Biochemist: The target is a Microcystis protein containing a transposase IS204/IS1001/IS1096/IS1165 zinc-finger domain, and the binder is a nanobody.

Target sequence: MWINFDQLLDLPNVTVVNYQKIAQTIFLKLALLNETIECPNCHQTLDRINHTEYNLVRDLSILGNRVYLEVPRRQFHCQKCQKYISERLSFMRLRQHHTIRLYIERGGRPSQPWSEKTAS

Starting nanobody: QVQLQESGGGLVQPGGSLRLSCTASESNIRIHRMGWYRQISGKERELVARIQVRNGRLDYSDSVKGRFTITRDNTKNTVYLQMNSLKRGDTAVYYCNARLVYQPEVHTIWGQGTQVTVSS

In silico complex, binder last:
Amino acid sequence: MWINFDQLLDLPNVTVVNYQKIAQTIFLKLALLNETIECPNCHQTLDRINHTEYNLVRDLSILGNRVYLEVPRRQFHCQKCQKYISERLSFMRLRQHHTIRLYIERGGRPSQPWSEKTAS
Amino acid sequence: QVQLQESGGGLVQPGGSLRLSCTASESNIRIHRMGWYRQISGKERELVARIQVRNGRLDYSDSVKGRFTITRDNTKNTVYLQMNSLKRGDTAVYYCNARLVYQPEVHTIWGQGTQVTVSS
């Protein structure tokens, strides 16, 4: 019986290409399904990947197991703008080590520059 | 290695119909997106119709909306393009395209193309 990790994660434009469970931790390796992005400056379609880096990103726990996503962080080249563009992913912010949904579960506020810990 | 097998092209009169089919050759794949592009002589390859497997979303170019219908057979890794009310401007080489997981990698695969000619 297969666990449909894609449906379980419900993240846009990703697919799980590998998983590993070590003790009480699950690691899910992601691949991105979109082949291009739009340049935020000139709106040209970008398809030339300059660099890909993988980061471990914490997500919501599954049945008491910690979950880490191995997320590809792609950098595209915009020839028109002569700039390198870091791909933004809707489920996490740049330079964060956790998903937005985990941040919210722990009392974080989307769009806030800081989090409040004193609310009761 | 995954290959796409196309069939159903040919010569047809204006107002006629054709049905294209495209089947992925391997059984151990997960298809995420599948459809057709076409290349009209002297022009760049353009999207005709595409289905996104996870949510069933259909994308059609404006030039074929209402005349072409894409469908998918989940059990056979096959998509069909029903082309009705064909016009001389539909004459092109039609290429099947798929975005799929053949573990451990995600691939974009193109078919060899099938000629569709609309002529009296």

What does the site look like?

Structural biologist: It centres on the target's loop and strand from Asp10 to Asn18 and the stretch from Ala31 to Glu35, with Asp6 on a helix. It offers acidic and hydrophobic side chains and accessible backbone. The structures and effects on binding described here all come from computational prediction, not laboratory measurement. Numbering is sequential along each chain, without an antibody scheme.

In the starting binder's CDR1 loop, Arg30 engages target Asp6, Thr15 and Val16, His32 meets target Thr15 and Leu33, and Arg33 forms a salt bridge with target Glu35. CDR2 reaches the backbone of target Leu11, while Arg99 and Thr108 in CDR3 also contact Glu35.

Biochemist: What does Pro104Asn in CDR3 do?

Structural biologist: Predicted affinity rises, and this design becomes the incumbent, the best so far and the base for the next substitution. Both residues only graze target Val17, but binder Arg33 gains a hydrogen bond to the backbone of target Leu33. Removing the rigid proline may let the interface settle differently.

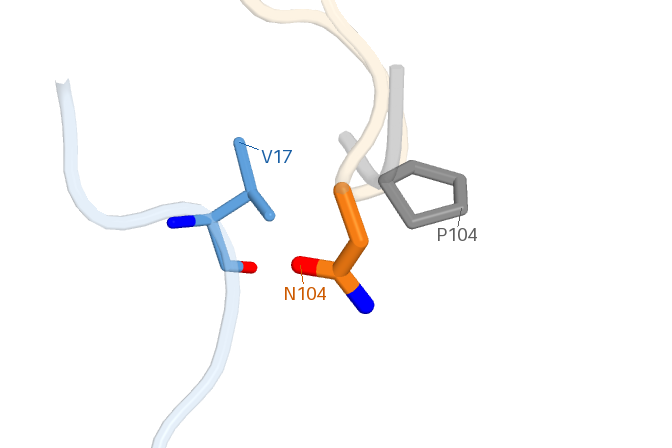
Pro104Asn beside target Val17, with the old side chain gray, the new one orange and the target blue. Here and below, any dashes link polar atoms that lie close in one sampled model; the text goes by what most predictions agree on, which may be fewer bonds.

Biochemist: And Arg99Gln + Thr108Arg, both in CDR3?

Structural biologist: That design ranks worse. Arg108 makes a salt bridge with target Glu35 in place of threonine's hydrogen bond. However, Arg99 bonds to the backbone of target Leu32 and Leu33, and glutamine keeps only the Leu33 bond. Binder Arg33 also loses its backbone bond. The new charge pair apparently cannot compensate, though either substitution could be responsible.

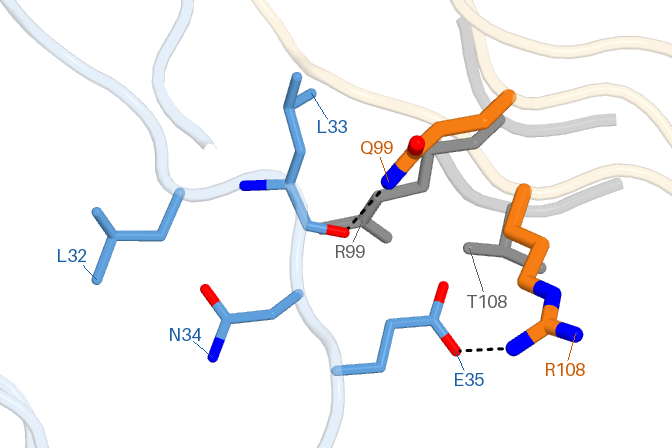
Arg99Gln + Thr108Arg with target Leu32, Leu33, Asn34 and Glu35.

Biochemist: What about Thr108His alone?

Structural biologist: Predicted binding is much weaker. Histidine rests against target Glu35 without threonine's hydrogen bond. Binder Arg33 loses its bonds to target Glu35 and Leu33, and binder Arg99 its bond to target Leu32, suggesting that the larger ring disturbs these arginines.

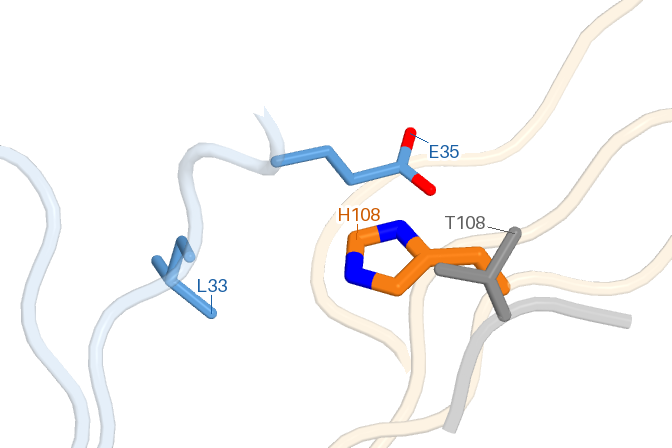
Thr108His beside target Leu33 and Glu35.

Biochemist: How does Arg99Asp + Asn104Val fare?

Structural biologist: It ranks far worse. The binder cannot be placed reliably, so there are no new contacts to read. Swapping an arginine that bonds to the target backbone for an acid near target Glu35 could cause repulsion, but the valine's share is unknown.

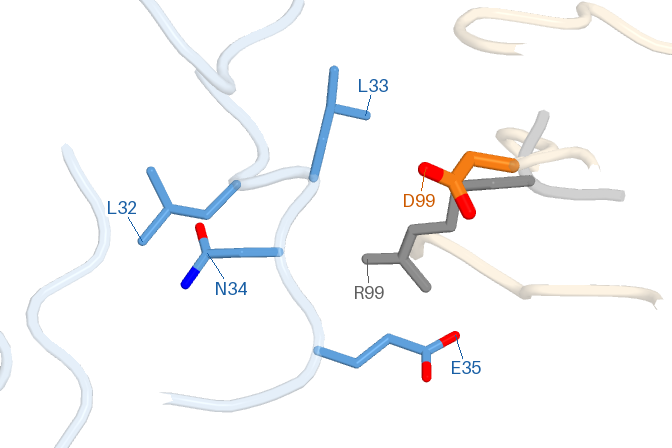
Arg99Asp with target Leu32, Leu33, Asn34 and Glu35.

Biochemist: What happens with Asn104Lys?

Structural biologist: Predicted binding is essentially unchanged, so Asn104 stays. Where asparagine just brushes target Val17, lysine reaches a hydrogen bond with target Asn18. That bond may do little more than replace bonds to water.

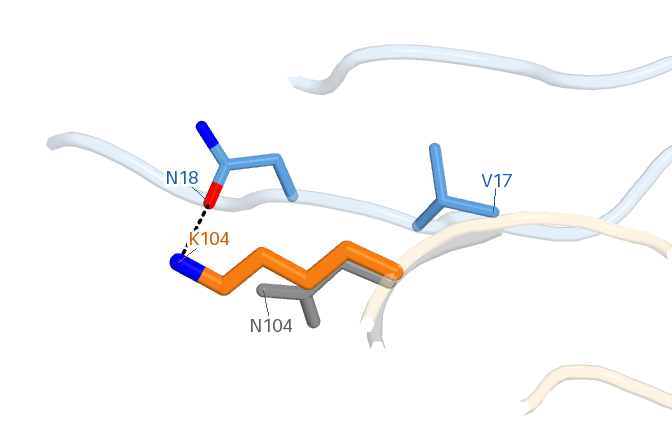
Asn104Lys near target Val17 and Asn18.

Biochemist: And His32Ala in CDR1?

Structural biologist: Predicted binding is improved, and Ala32 joins Asn104 in the incumbent. Alanine gives up histidine's hydrogen bond to target Thr15 but still lies against Thr15 and Leu33, and the binder shifts. Its Arg33 trades the salt bridge with target Glu35 for hydrogen bonds to target Asn13 and Asn34 and close contact with Leu33. Binder Arg54 loses its bond to target Leu11, and binder Val106 draws away from target Ala31. The smaller side chain seems to permit a better overall fit.

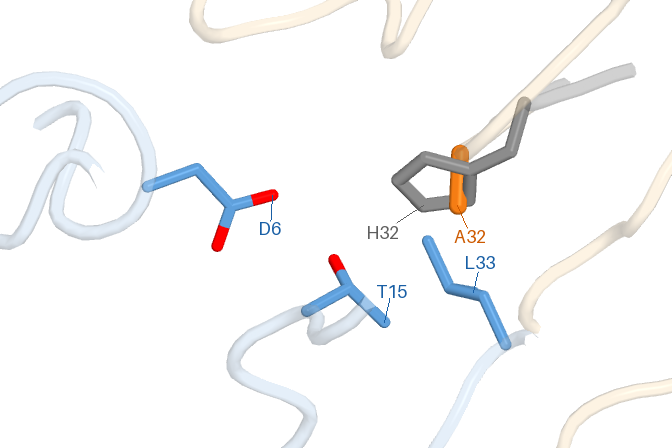
His32Ala with target Asp6, Thr15 and Leu33.

Biochemist: What comes of Val106Ile in CDR3?

Structural biologist: Predicted affinity falls. Valine makes only glancing contacts here, whereas isoleucine settles against target Ala31. But binder Arg33 loses its bonds to target Asn13 and Asn34, so the added bulk may nudge the binder out of its new position.

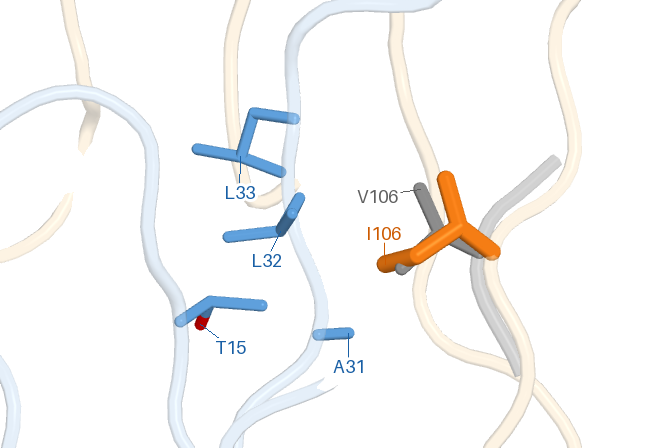
Val106Ile with target Thr15, Ala31, Leu32 and Leu33.

Biochemist: How about Arg33Thr in CDR1?

Structural biologist: Predicted binding is reduced. Threonine still touches target Leu33, but lacks arginine's hydrogen bonds to that residue's backbone and to target Asn13 and Asn34, presumably being too short. Binder Gln52 and Arg54 lose bonds too, although framework Tyr37 gains one to target Glu35.

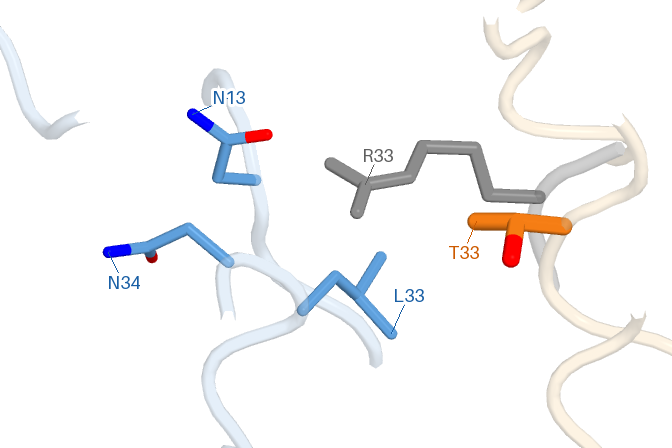
Arg33Thr with target Asn13, Leu33 and Asn34.

Biochemist: And Arg33Ile?

Structural biologist: It also ranks worse than the incumbent. Isoleucine keeps the contact with target Leu33, but its side chain cannot donate hydrogen bonds. Binder Arg50 picks up target Asn13, which appears insufficient to replace Arg33's network.

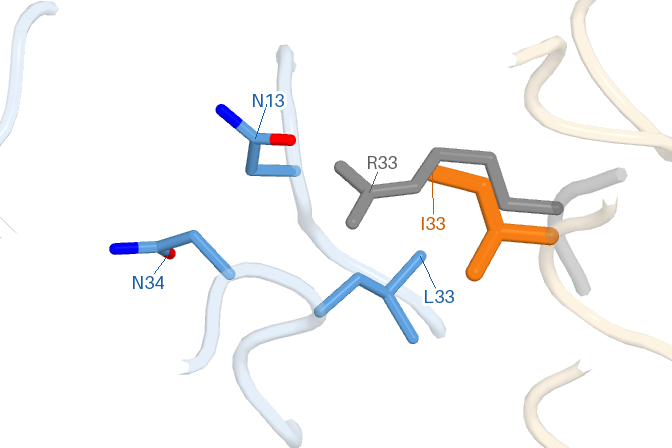
Arg33Ile with target Asn13, Leu33 and Asn34.

Biochemist: What does Arg50Leu + Asp59Gln do in CDR2?

Structural biologist: Predicted binding is about the same, and the incumbent stands. Both original residues only skim the target near Asn13. Leucine finds no lasting contact, and glutamine remains peripheral. Binder Arg33 loses its bonds to target Asn13 and Asn34, and the contacts don't explain why that is tolerated here.

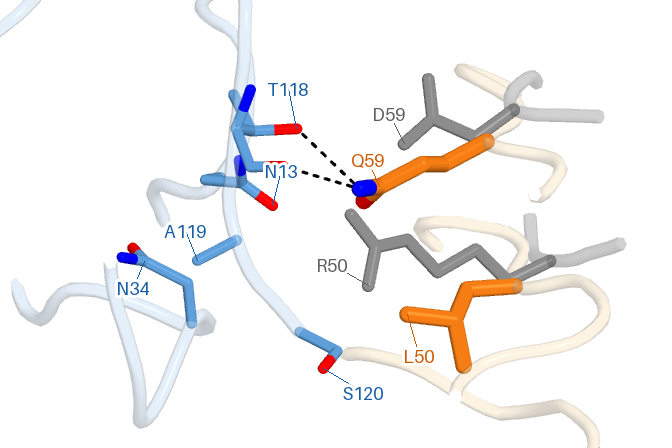
Arg50Leu + Asp59Gln with target Asn13, Asn34, Ala119 and Ser120.

Biochemist: What about Arg99Ala + Thr108His?

Structural biologist: Predicted binding is stronger, and both substitutions enter the incumbent. Alanine gives up Arg99's backbone bonds and its salt bridge with target Glu35. His108 replaces threonine's bond to Glu35 with one to the backbone of target Leu33, while leaning on Glu35. Binder Arg50 gains a bond to target Asn13, framework Glu44 gains one to target Thr45, and binder Val106 closes onto target Leu33.

Thr108His ranks far worse with Arg99 present, so alanine may make room for the ring. That is an inference, since the earlier design also carries His32.

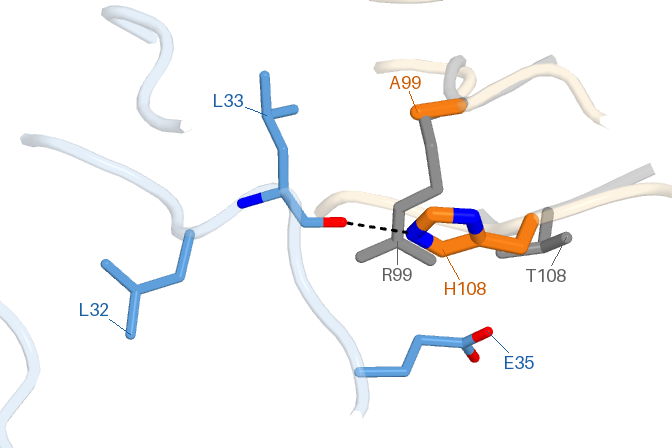
Arg99Ala + Thr108His with target Leu32, Leu33 and Glu35.

Biochemist: How does Asn104Tyr compare?

Structural biologist: It ranks about level and is not kept. Asparagine by now sits against target Val17, and tyrosine extends that contact to Asn18. As with lysine, reaching Asn18 seems to add little.

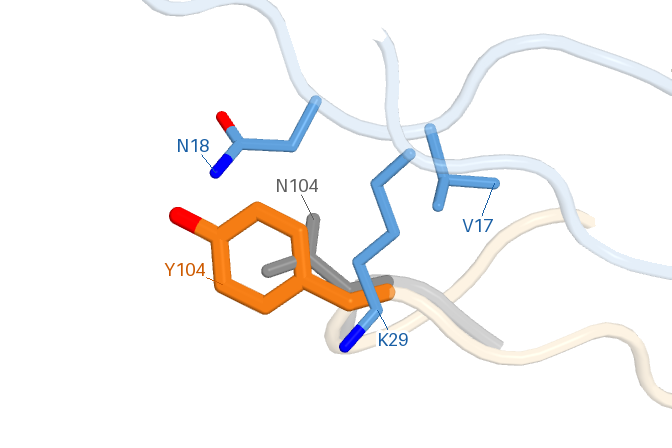
Asn104Tyr with target Val17, Asn18 and Lys29.

Biochemist: And Ala32His, restoring the starting residue?

Structural biologist: Predicted affinity falls. Histidine regains its hydrogen bond to target Thr15, but binder Arg30 loses its links to target Asp6, Thr15 and Val16, with binder Arg54 taking over the Asp6 salt bridge. Both directions of this swap favor alanine, plausibly because a small residue lets its neighbours fit.

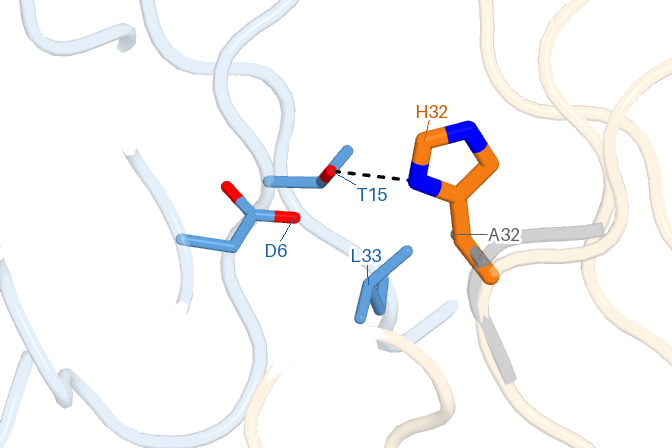
Ala32His with target Asp6, Thr15 and Leu33.

Biochemist: What is the effect of Arg50Asn?

Structural biologist: Predicted binding is effectively unchanged, and Arg50 stays. Arginine's hydrogen bonds to target Asn13 and Asn34 vanish, and asparagine makes no consistent contact. They may be dispensable because binder Arg33 serves the same partners.

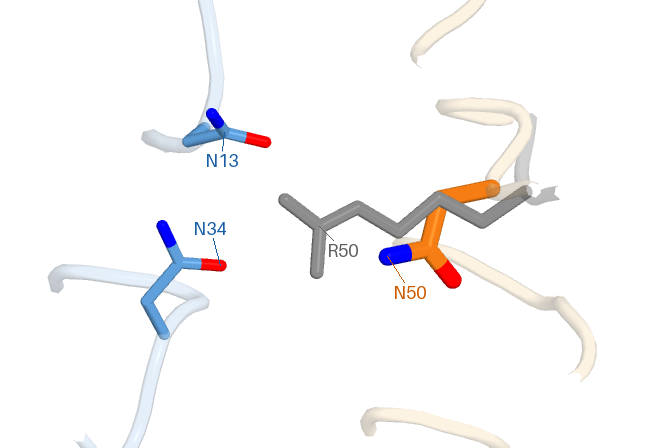
Arg50Asn near target Asn13 and Asn34.

Biochemist: What does Arg33Ile do in the present incumbent?

Structural biologist: Predicted binding is again weaker. Contact with target Leu33 survives, but the bonds to its backbone and to target Asn13 and Asn34 go, and binder Arg50 and Gln52 lose bonds as well. Arginine's long, polar side chain seems to matter in both backgrounds.

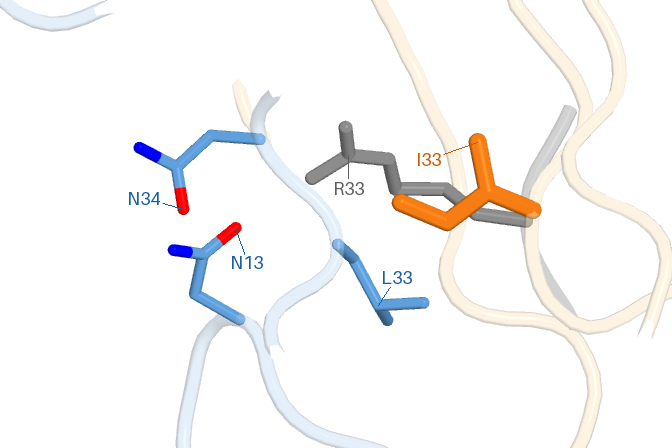
Arg33Ile beside target Asn13, Leu33 and Asn34.

Biochemist: And Gln52Ile + Arg54Lys in CDR2?

Structural biologist: Predicted affinity falls sharply. Gln52 hydrogen-bonds to the backbone of target Leu11, Asn13 and Val14 and lies against Pro12 and Leu33, whereas isoleucine retains only the Leu33 contact. Lys54 preserves arginine's contacts with target Asn4 and Asp6. Bonds to target Asn34 and Thr45 also disappear elsewhere. Losing glutamine's amide, both a donor and an acceptor, is the likelier cause, though this design doesn't isolate it.

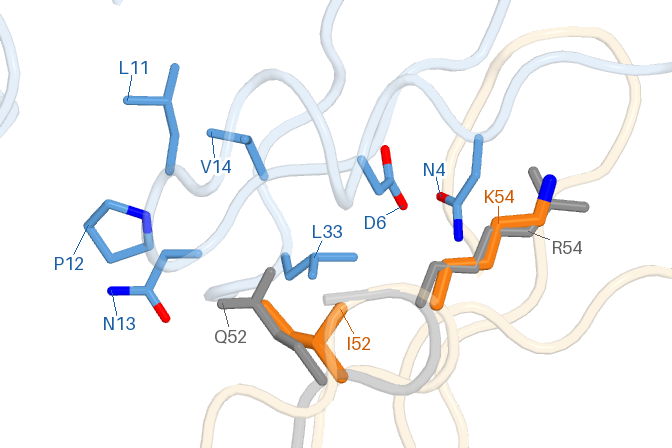
Gln52Ile + Arg54Lys with target Asn4, Asp6, Leu11 to Val14 and Leu33.

Biochemist: How about Arg50Leu + Gln52Phe?

Structural biologist: The design ranks worse. Leucine drops Arg50's bonds, and phenylalanine lies against target Asn13 and Leu33 without glutamine's backbone bonds. Binder Arg33 also loses its bonds to target Asn13 and Asn34. Other designs tolerate losing Arg50, so suspicion falls on phenylalanine, without proof.

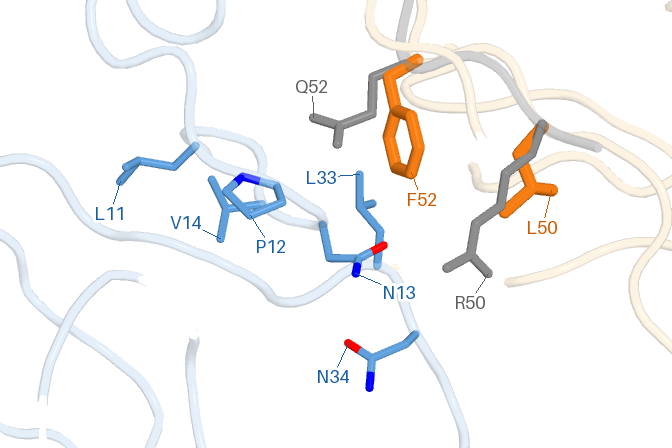
Arg50Leu + Gln52Phe with target Leu11 to Val14, Leu33 and Asn34.

Biochemist: What happens with Arg57Lys in CDR2?

Structural biologist: Predicted affinity holds about steady, and Arg57 stays. Lysine keeps the salt bridge with target Asp10 and the contact along Asp10, Leu11 and Pro12, but loses the bond to Asp10's backbone. A long, positive side chain may be enough here.

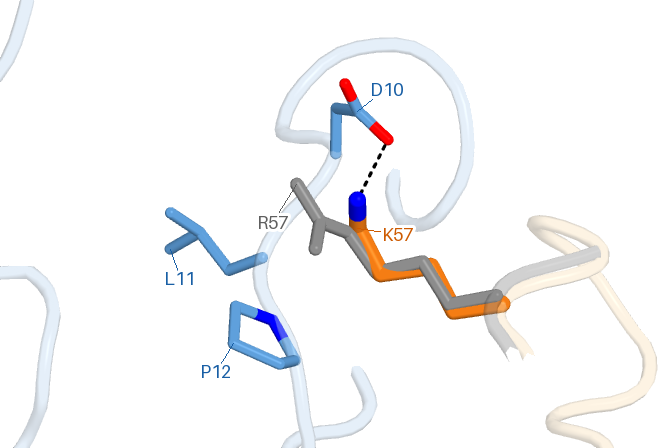
Arg57Lys with target Asp10, Leu11 and Pro12.

Biochemist: Which design is best overall?

Structural biologist: The one carrying His32Ala + Arg99Ala + Pro104Asn + Thr108His. It ranks far better than the start, and its interface is predicted with confidence.

Final nanobody: QVQLQESGGGLVQPGGSLRLSCTASESNIRIARMGWYRQISGKERELVARIQVRNGRLDYSDSVKGRFTITRDNTKNTVYLQMNSLKRGDTAVYYCNAALVYQNEVHHIWGQGTQVTVSS

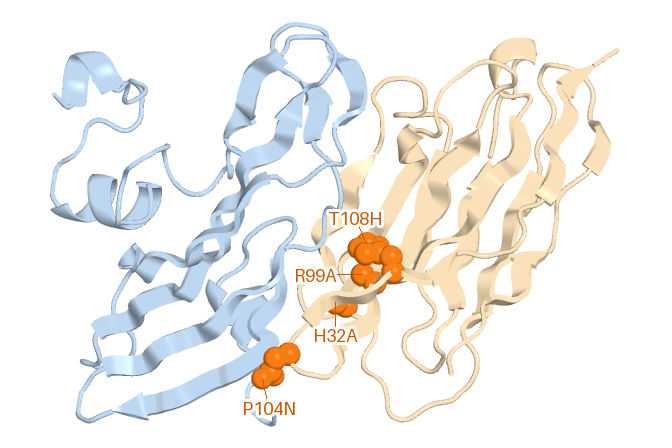
The whole final complex, with the target pale blue, the binder pale orange and side chains that differ from the start as orange spheres.

Biochemist: So what does this target want from a binder?

Structural biologist: The predictions favor side chains that hydrogen-bond to its backbone and loop asparagines. Binder Arg33 reaches target Asn13, Asn34 and the Leu33 backbone, and binder Gln52 holds the target backbone at Leu11, Asn13 and Val14. Positive residues meet its acids: binder Arg30 at target Asp6, and arginine or lysine at binder position 57 at target Asp10.

Around these binder residues, they favor a small alanine at 32, valine over isoleucine at 106, and histidine at 108 in company with alanine at 99. Asparagine beats proline at 104, where lysine and tyrosine do about as well as asparagine, and position 50 is tolerant.

They disfavor short or hydrophobic replacements for Arg33 and, on evidence from paired substitutions only, hydrophobic residues at 52 or an acid at 99. Added bulk deserves caution, because a new local contact can come with weaker predicted binding when neighbouring residues lose their hydrogen bonds.